# Antibody variants against a RelE/ParE family toxin

The target is a bacterial RelE/ParE family toxin from a type II toxin-antitoxin system.

Target sequence: MHELIFTPQADADLREIENNPSQRNILKAVRKCLGLLETNLRHPSLETHEFRSLKGLNGEKVYEAYVQQKTPGAYRVFWYYGPERGMITIVAITPHP

Starting antibody Fv, numbered sequentially along each chain: VH: QVQLQESGPGLVKPSETLSLTCTVSGFSLTRYALHWVRQAPGKGLEWLGVIAYGGLTNYNTPFTSRLTISVDTSKNQFSLKLSSVTAADTAVYYCARSSSSALGHWGQGTLVTVSS VL: EIVLTQSPDFQSVTPKEKVTITCRASQSVSSKLHWYQQKPDQSPKLLIKHASELASGIPSRFSGSGSGTDFTLTINSLEAEDAATYYCQQTDEGPLTFGQGTKLEIK

A model of the two together, with the target as the first chain:
């Protein structure tokens, strides 16, 4: 298990999804992805891998988790380990570019 | 400051549903994993389950058919319902919040007795 | 399910002495093992997180070590107020599990 820490960008991303009624199914899928990151980081549905073109503020390796959704334009959750043991920091929640 | 407090009836009849509420303050209950743990008199700690981000629940194996953990954000509460109780469900029930995955914050506990 | 086995179940100890309590996991939990203290009629209190990190406000006489399957809680100079039951807990894999507890009493 891990504790989730949200950056200001990740908070804004999540609020944007929360405030859009047409994204209710995406919101549900994003929330499930975040719950899996918190409870079972090794869950296969996350399809977790390193996203090498982005680093955390202190050079942390950034990972990408897949939001499992039935519609095109799949969302990704970007995160890194820290700032402390047992924590992960959510950096962004965004559609796949 | 982070606070958790359990409330509910201290006495429940066999075969009925045990229903407890944990009222929280000092944090956003939707941003943390929230746990229920119990302790039968004179016994060790038993983890019951967790409600995680987005309402994702995980229950200890013996309780999967009887346990429901839920959140009411409007009341700053999360709840436990345990159906079909027996004398074996007599325990002190604790709510707890994670801190770096460890259980860093605990309620005071509430004794629930299952008796006719 | 990961079983945590503590040793000893009970220990009577003289003040100022060093106490060690062990916790063995049935499979590796890496460093995701935590220690709690519970005094009679009180809630559990977090002592050590992630095998070796002292929780906030905990006296430095408490320390933890280990990784994988074998873990130790140490009290370097026992105080009278340390009479309690001690539990290990793993958070690596659900269901989350506790050890059976170790009761310390003061001689």
């Amino acid at each position: 298990m891990h504790e989730l820490i949200f950056t200001p960008q990740a908070d804004a991303d999540l609020r944007e999804i929360e405030n859009n009624p047409s994204q209710r199914n995406i919101l549900k899928a994003v929330r499930k992805c975040l719950g899996l990151l918190e409870t079972n980081l090794r869950h296969p549905s996350l399809e977790t891998h390193e996203f090498r073109s982005l680093k955390g503020l202190n050079g942390e390796k950034v990972y990408e988790a897949y939001v499992q959704q039935k519609t095109p334009g799949a969302y990704r959750v970007f995160w890194y380990y820290g700032p402390e043991r047992g924590m992960i920091t959510i950096v962004a929640i965004t559609p796949h570019p | 400051q982070v606070q958790l407090q359990e409330s509910g009836p201290g006495l429940v009849k066999p075969s009925e549903t045990l229903s407890l509420t944990c009222t929280v303050s000092g944090f956003s209950l939707t941003r943390y994993a929230l746990h229920w743990v119990r302790q039968a008199p004179g016994k060790g700690l038993e983890w019951l389950g967790v409600i995680a981000y987005g309402g994702l629940t995980n229950y200890n194996t013996p309780f999967t058919s009887r346990l429901t953990i839920s959140v009411d954000t409007s009341k700053n509460q999360f709840s436990l319902k345990l159906s079909s109780v027996t004398a074996a469900d007599t325990a002190v029930y604790y709510c707890a919040r994670s801190s770096s995955s460890a259980l860093g914050h605990w309620g005071q506990g509430t004794l629930v007795t299952v008796s006719s | 399910e990961i079983v945590l086995t503590q040793s000893p179940d009970f220990q009577s100890v003289t003040p100022k002495e060093k106490v060690t309590i062990t916790c063995r996991a049935s499979q590796s939990v890496s460093s995701k093992l935590h220690w709690y203290q519970q005094k009679p009629d009180q809630s559990p209190k977090l002592l050590i997180k992630h095998a070796s990190e002292l929780a906030s406000g905990i006296p430095s006489r408490f320390s933890g070590s280990g990784s994988g399957t074998d873990f130790t809680l140490t009290i370097n100079s026992l105080e009278a107020e340390d009479a309690a039951t001690y539990y290990c807990q793993q958070t690596d894999e659900g269901p989350l599990t506790f050890g059976q507890g170790t009761k310390l009493e003061i001689k």

All structures and binding effects described here are predicted by computation, not measured in a laboratory.

## Mutant 1

Problem: Should I expect light-chain His50→Asn to boost binding?

Solution: No, expect a steep decline from the template, the best design so far. His50, in CDR-L2, lies against target Arg85 and exchanges hydrogen bonds with it. With asparagine, no reliable binding pose emerges; perhaps the shorter side chain cannot reach far enough.

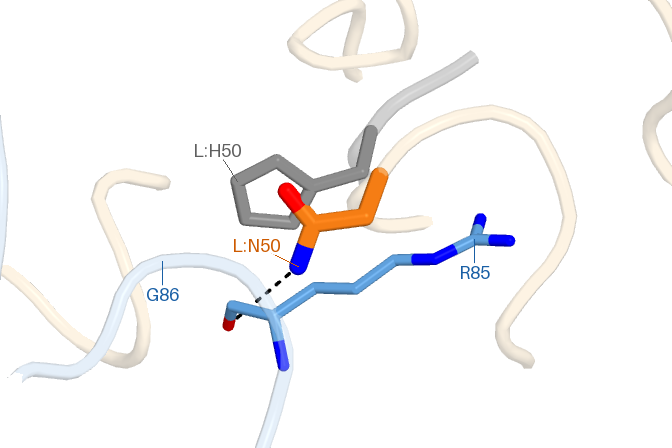
Light-chain His50→Asn near target Arg85 and Gly86, with the old side chain gray, the new one orange and target residues blue. Here and below, any dashes link polar atoms that lie close in one sampled model; a bond that most other predictions lack is treated as absent in the text.

## Mutant 2

Problem: Assume heavy-chain Ala33→Lys is introduced. Is binding predicted to drop?

Solution: Yes, it is predicted to drop sharply. Ala33, in CDR-H1, rests against target Glu38 and hydrogen-bonds to it through its own backbone. Lysine offers a complementary charge, yet the mutant cannot be placed confidently, suggesting too little room for a long side chain.

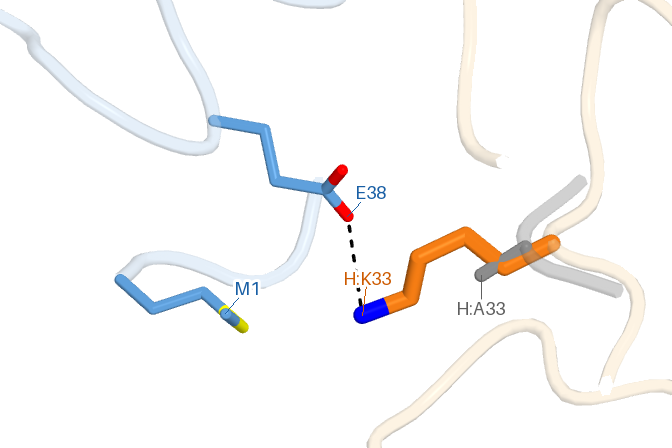
Heavy-chain Ala33→Lys near target Met1 and Glu38, with the old binder laid onto the new pose.

## Mutant 3

Problem: Which direction does binding move with heavy-chain Ser100→Gly?

Solution: Downward, by prediction. Ser100, in CDR-H3, touches target Gly86, and its backbone hydrogen-bonds to target Glu3. The mutant's pose is uncertain, but glycine may sacrifice that packing and loosen the loop.

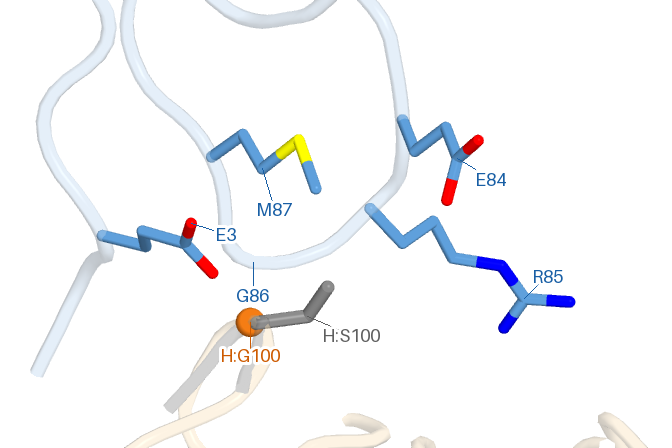
Heavy-chain Ser100→Gly near target Glu3, Gly86 and Met87.

## Mutant 4

Problem: After heavy-chain Tyr53→Thr, how well does this antibody bind?

Solution: Less well than before, the prediction says. Tyr53, in CDR-H2, nestles among target Leu4, Phe6, Arg31 and Leu34, its backbone hydrogen-bonding to target Glu38. Threonine yields no dependable pose and is probably too small to cover this largely hydrophobic patch.

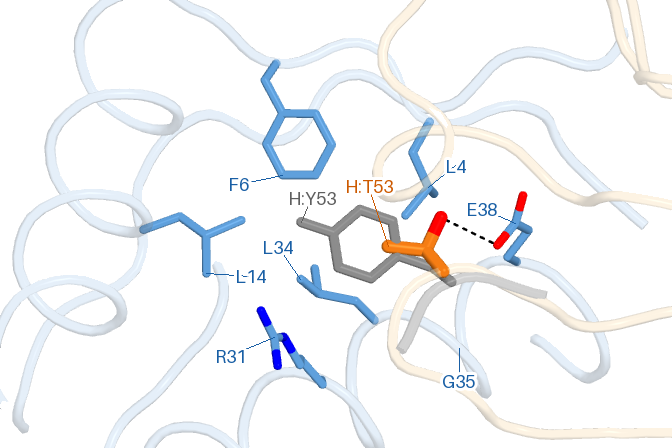
Heavy-chain Tyr53→Thr among target Leu4, Phe6, Arg31 and Leu34.

## Mutant 5

Problem: What is your verdict on light-chain Glu53→Trp: a help, a hindrance, or neither?

Solution: A major predicted hindrance. Glu53, in CDR-L2, leans on target Arg85 and forms a salt bridge with it. The mutant's placement is unresolved, but trading that negative charge for a bulky neutral ring is a plausible cause.

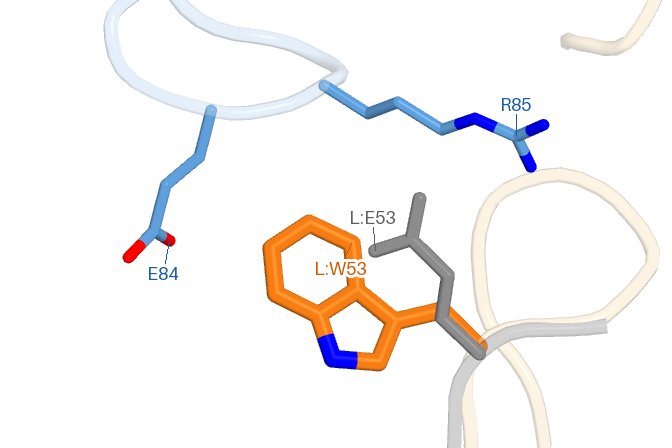
Light-chain Glu53→Trp beside target Glu84 and Arg85.

## Mutant 6

Problem: If the antibody carried light-chain Ser31→Ala, would binding get stronger?

Solution: No, predicted binding stays about the same. Serine and alanine at this CDR-L1 position both only graze target Arg85, so the hydroxyl seems to contribute little. The starting design remains the template.

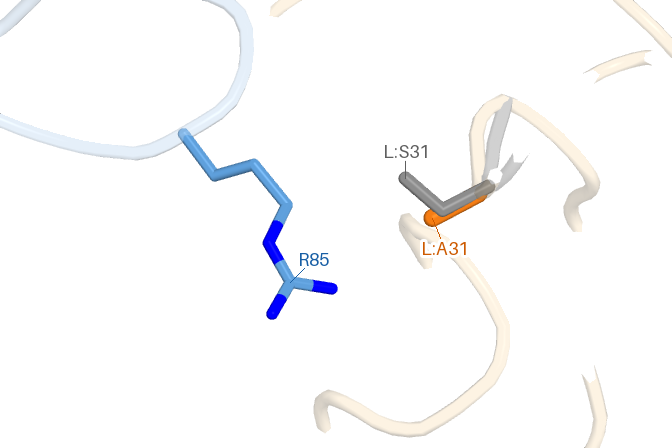
Light-chain Ser31→Ala near target Arg85.

## Mutant 7

Problem: Should I expect heavy-chain Tyr53→Arg to boost binding?

Solution: No, expect a large decline. The tyrosine ring sits against target Leu4, Phe6, Arg31 and Leu34, whereas arginine gives no trustworthy pose. A positive charge probably suits neither the hydrophobic residues nor target Arg31.

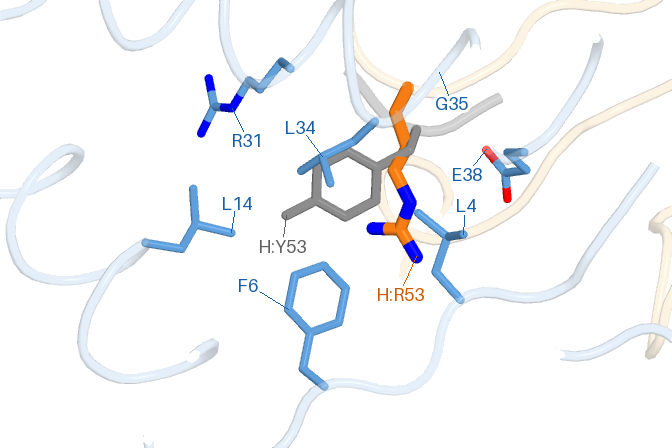
Heavy-chain Tyr53→Arg among target Leu4, Phe6, Arg31 and Leu34.

## Mutant 8

Problem: Assume light-chain Ser52→Asp is introduced. Is binding predicted to drop?

Solution: No, it is predicted to rise greatly. Ser52, in CDR-L2, hardly reaches target Arg85, but aspartate forms a salt bridge with it. That apparently outweighs a new approach of like charges, between light-chain Glu53 and target Glu84. This mutant becomes the template.

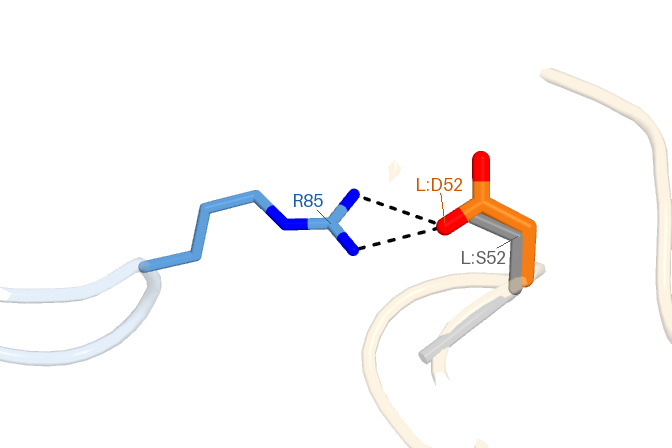
Light-chain Ser52→Asp near target Arg85.

## Mutant 9

Problem: Which direction does binding move with light-chain Thr91→Leu?

Solution: Steeply downward, by prediction. Thr91, in CDR-L3, makes a backbone-to-backbone hydrogen bond with target Met1. Leucine could in principle keep that bond, yet no convincing pose is found. Its extra bulk may displace the loop or the target's N-terminus.

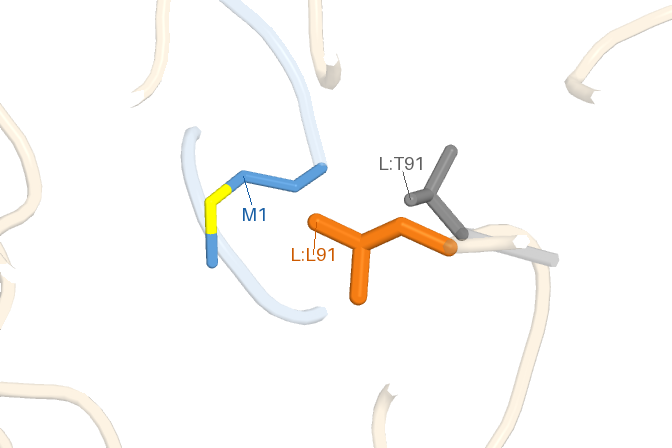
Light-chain Thr91→Leu beside target Met1.

## Mutant 10

Problem: After heavy-chain Tyr53→Lys, how well does this antibody bind?

Solution: Far less well than the template, the prediction says. Lysine replaces the ring that meets target Leu4, Phe6, Arg31 and Leu34, leaving the pose in doubt. Like arginine, it fares worse than threonine, suggesting that positive charge adds to the cost of lost packing.

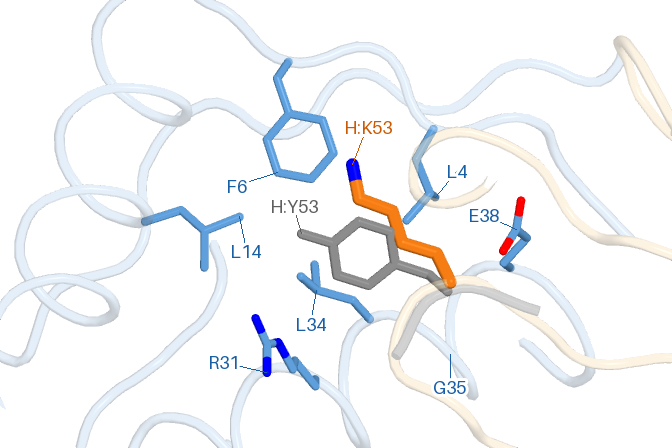
Heavy-chain Tyr53→Lys among target Leu4, Phe6, Arg31 and Leu34.

## Mutant 11

Problem: Is light-chain Asp92→Tyr a help, a hindrance, or neither?

Solution: Neither, really, in the prediction. This CDR-L3 position keeps its backbone hydrogen bond to target Arg42 but swaps a salt bridge for packing. Other light-chain residues may compensate: Glu93 now pairs with Arg42, while Lys32 leaves that arginine's like charge and hydrogen-bonds to target His2 and the Met1 backbone. The change is not kept.

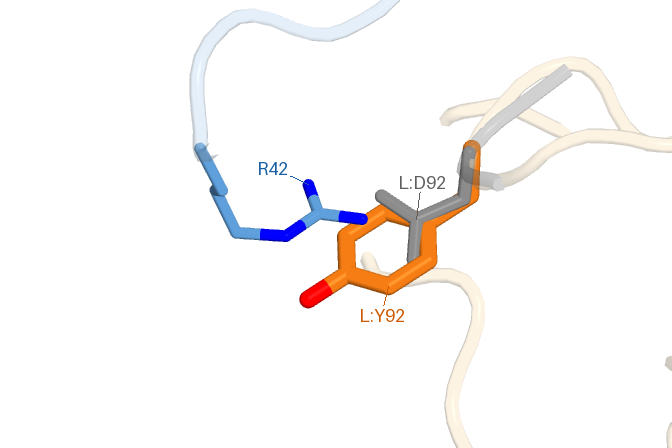
Light-chain Asp92→Tyr beside target Arg42.

## Mutant 12

Problem: If the antibody carried light-chain Ser31→Asp, would binding get stronger?

Solution: Yes, it is predicted to strengthen. Ser31 has no lasting target contact in the template, whereas aspartate adds a salt bridge to target Arg85. Since alanine makes little difference here, charge is the likely reason. Light-chain Lys32 also trades its proximity to target Arg42 for a hydrogen bond with target His2. Asp31 joins Asp52 in the template's light chain.

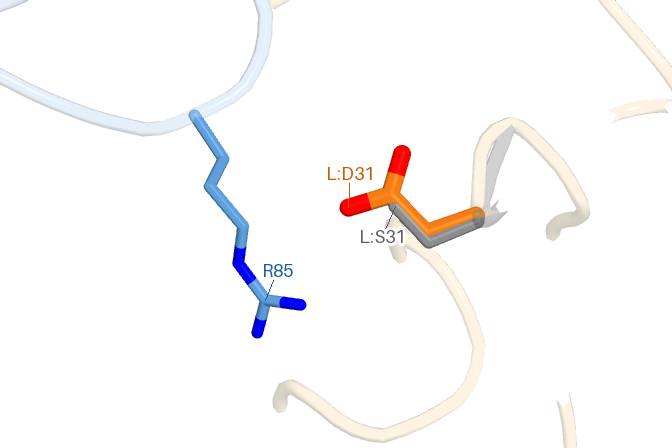
Light-chain Ser31→Asp near target Arg85.

## Mutant 13

Problem: Should I expect light-chain His50→Trp to boost binding?

Solution: No, expect a severe decline. Tryptophan retains the backbone hydrogen bond and packing with target Arg85, and also touches target Gly86. Heavy-chain Ser101 gains a hydrogen bond to the target's Met1 backbone, while light-chain Lys32 loses its bond to target His2 and nears target Arg42 again. These mixed shifts do not clearly explain so large a loss.

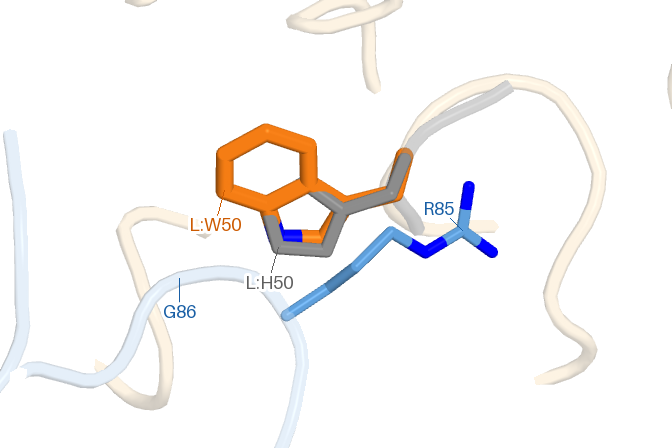
Light-chain His50→Trp near target Arg85 and Gly86.

## Mutant 14

Problem: Assume light-chain His50→Gln is introduced. Is binding predicted to drop?

Solution: No, it is predicted to stay level. Glutamine preserves the backbone hydrogen bond and packing with target Arg85, and light-chain Lys32 and Glu53 settle against target His2 and Arg85, respectively. Glutamine may match histidine's reach better than asparagine or tryptophan does. The template keeps His50.

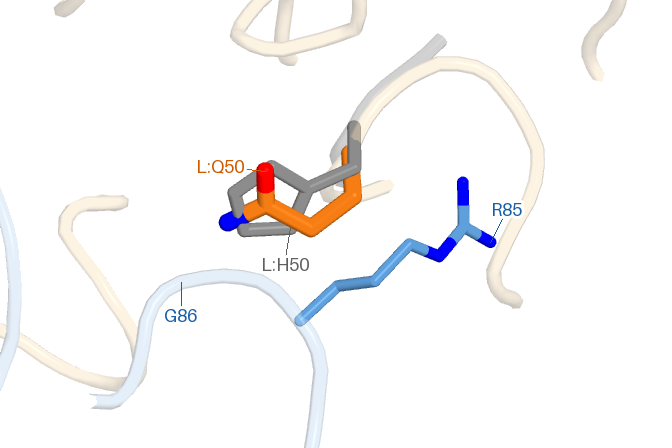
Light-chain His50→Gln near target Arg85 and Gly86.

## Mutant 15

Problem: Which direction does binding move with light-chain Lys32→Tyr?

Solution: Upward, by prediction. Lys32, in CDR-L1, hydrogen-bonds to target His2; tyrosine does so too and also lies against it. In the heavy chain, Ser100 gains contact with target Met87, and Ser101 hydrogen-bonds to the target's Met1 backbone. A closer fit around the target's N-terminus may explain the gain, and the change is kept.

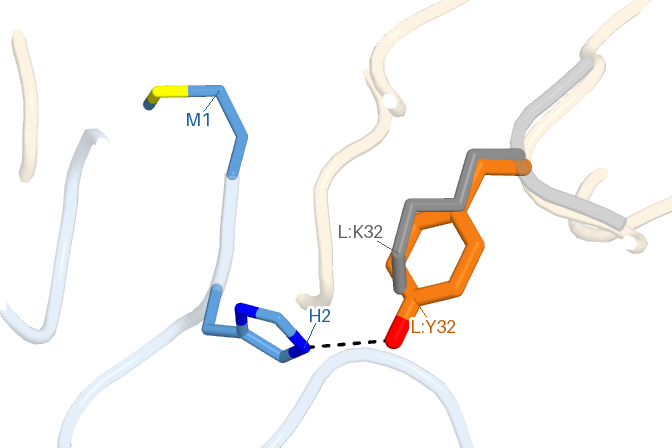
Light-chain Lys32→Tyr beside target Met1 and His2.

## The final design

The best design is mutant 15, carrying light-chain Ser31→Asp/Lys32→Tyr/Ser52→Asp with an unchanged heavy chain. It is predicted to bind far better than the start, with a confidently modelled interface.

Final sequence: VH: QVQLQESGPGLVKPSETLSLTCTVSGFSLTRYALHWVRQAPGKGLEWLGVIAYGGLTNYNTPFTSRLTISVDTSKNQFSLKLSSVTAADTAVYYCARSSSSALGHWGQGTLVTVSS VL: EIVLTQSPDFQSVTPKEKVTITCRASQSVSDYLHWYQQKPDQSPKLLIKHADELASGIPSRFSGSGSGTDFTLTINSLEAEDAATYYCQQTDEGPLTFGQGTKLEIK

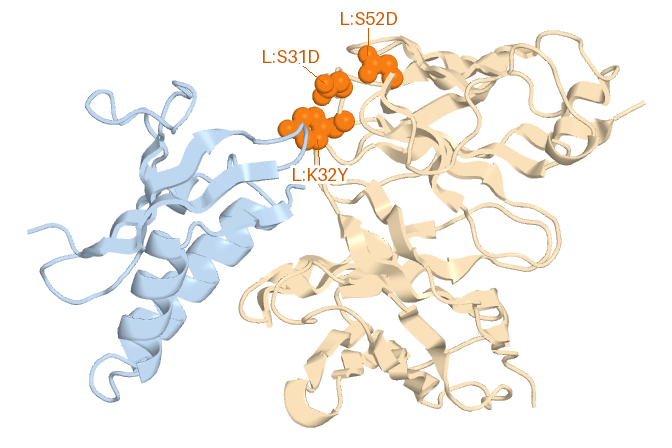
The final complex, with the target pale blue, the binder pale orange and side chains that differ from the start as orange spheres.

## What this target wants

The predictions favor negative charge around target Arg85, supplied by light-chain Asp31, Asp52 and Glu53, with a medium-sized histidine or glutamine at light-chain position 50. At the target's N-terminus, they favor light-chain Tyr32 against His2 and a compact Thr91 beside Met1. Light-chain position 92 accepts aspartate or tyrosine against target Arg42.

In the heavy chain, they favor aromatic Tyr53 on the target's Leu4, Phe6 and Leu34 patch, small Ala33 against target Glu38, and serine over glycine at position 100.

They disfavor threonine or a positive charge at heavy-chain 53, lysine at heavy-chain 33, and, in the light chain, asparagine or tryptophan at 50, tryptophan at 53 and leucine at 91.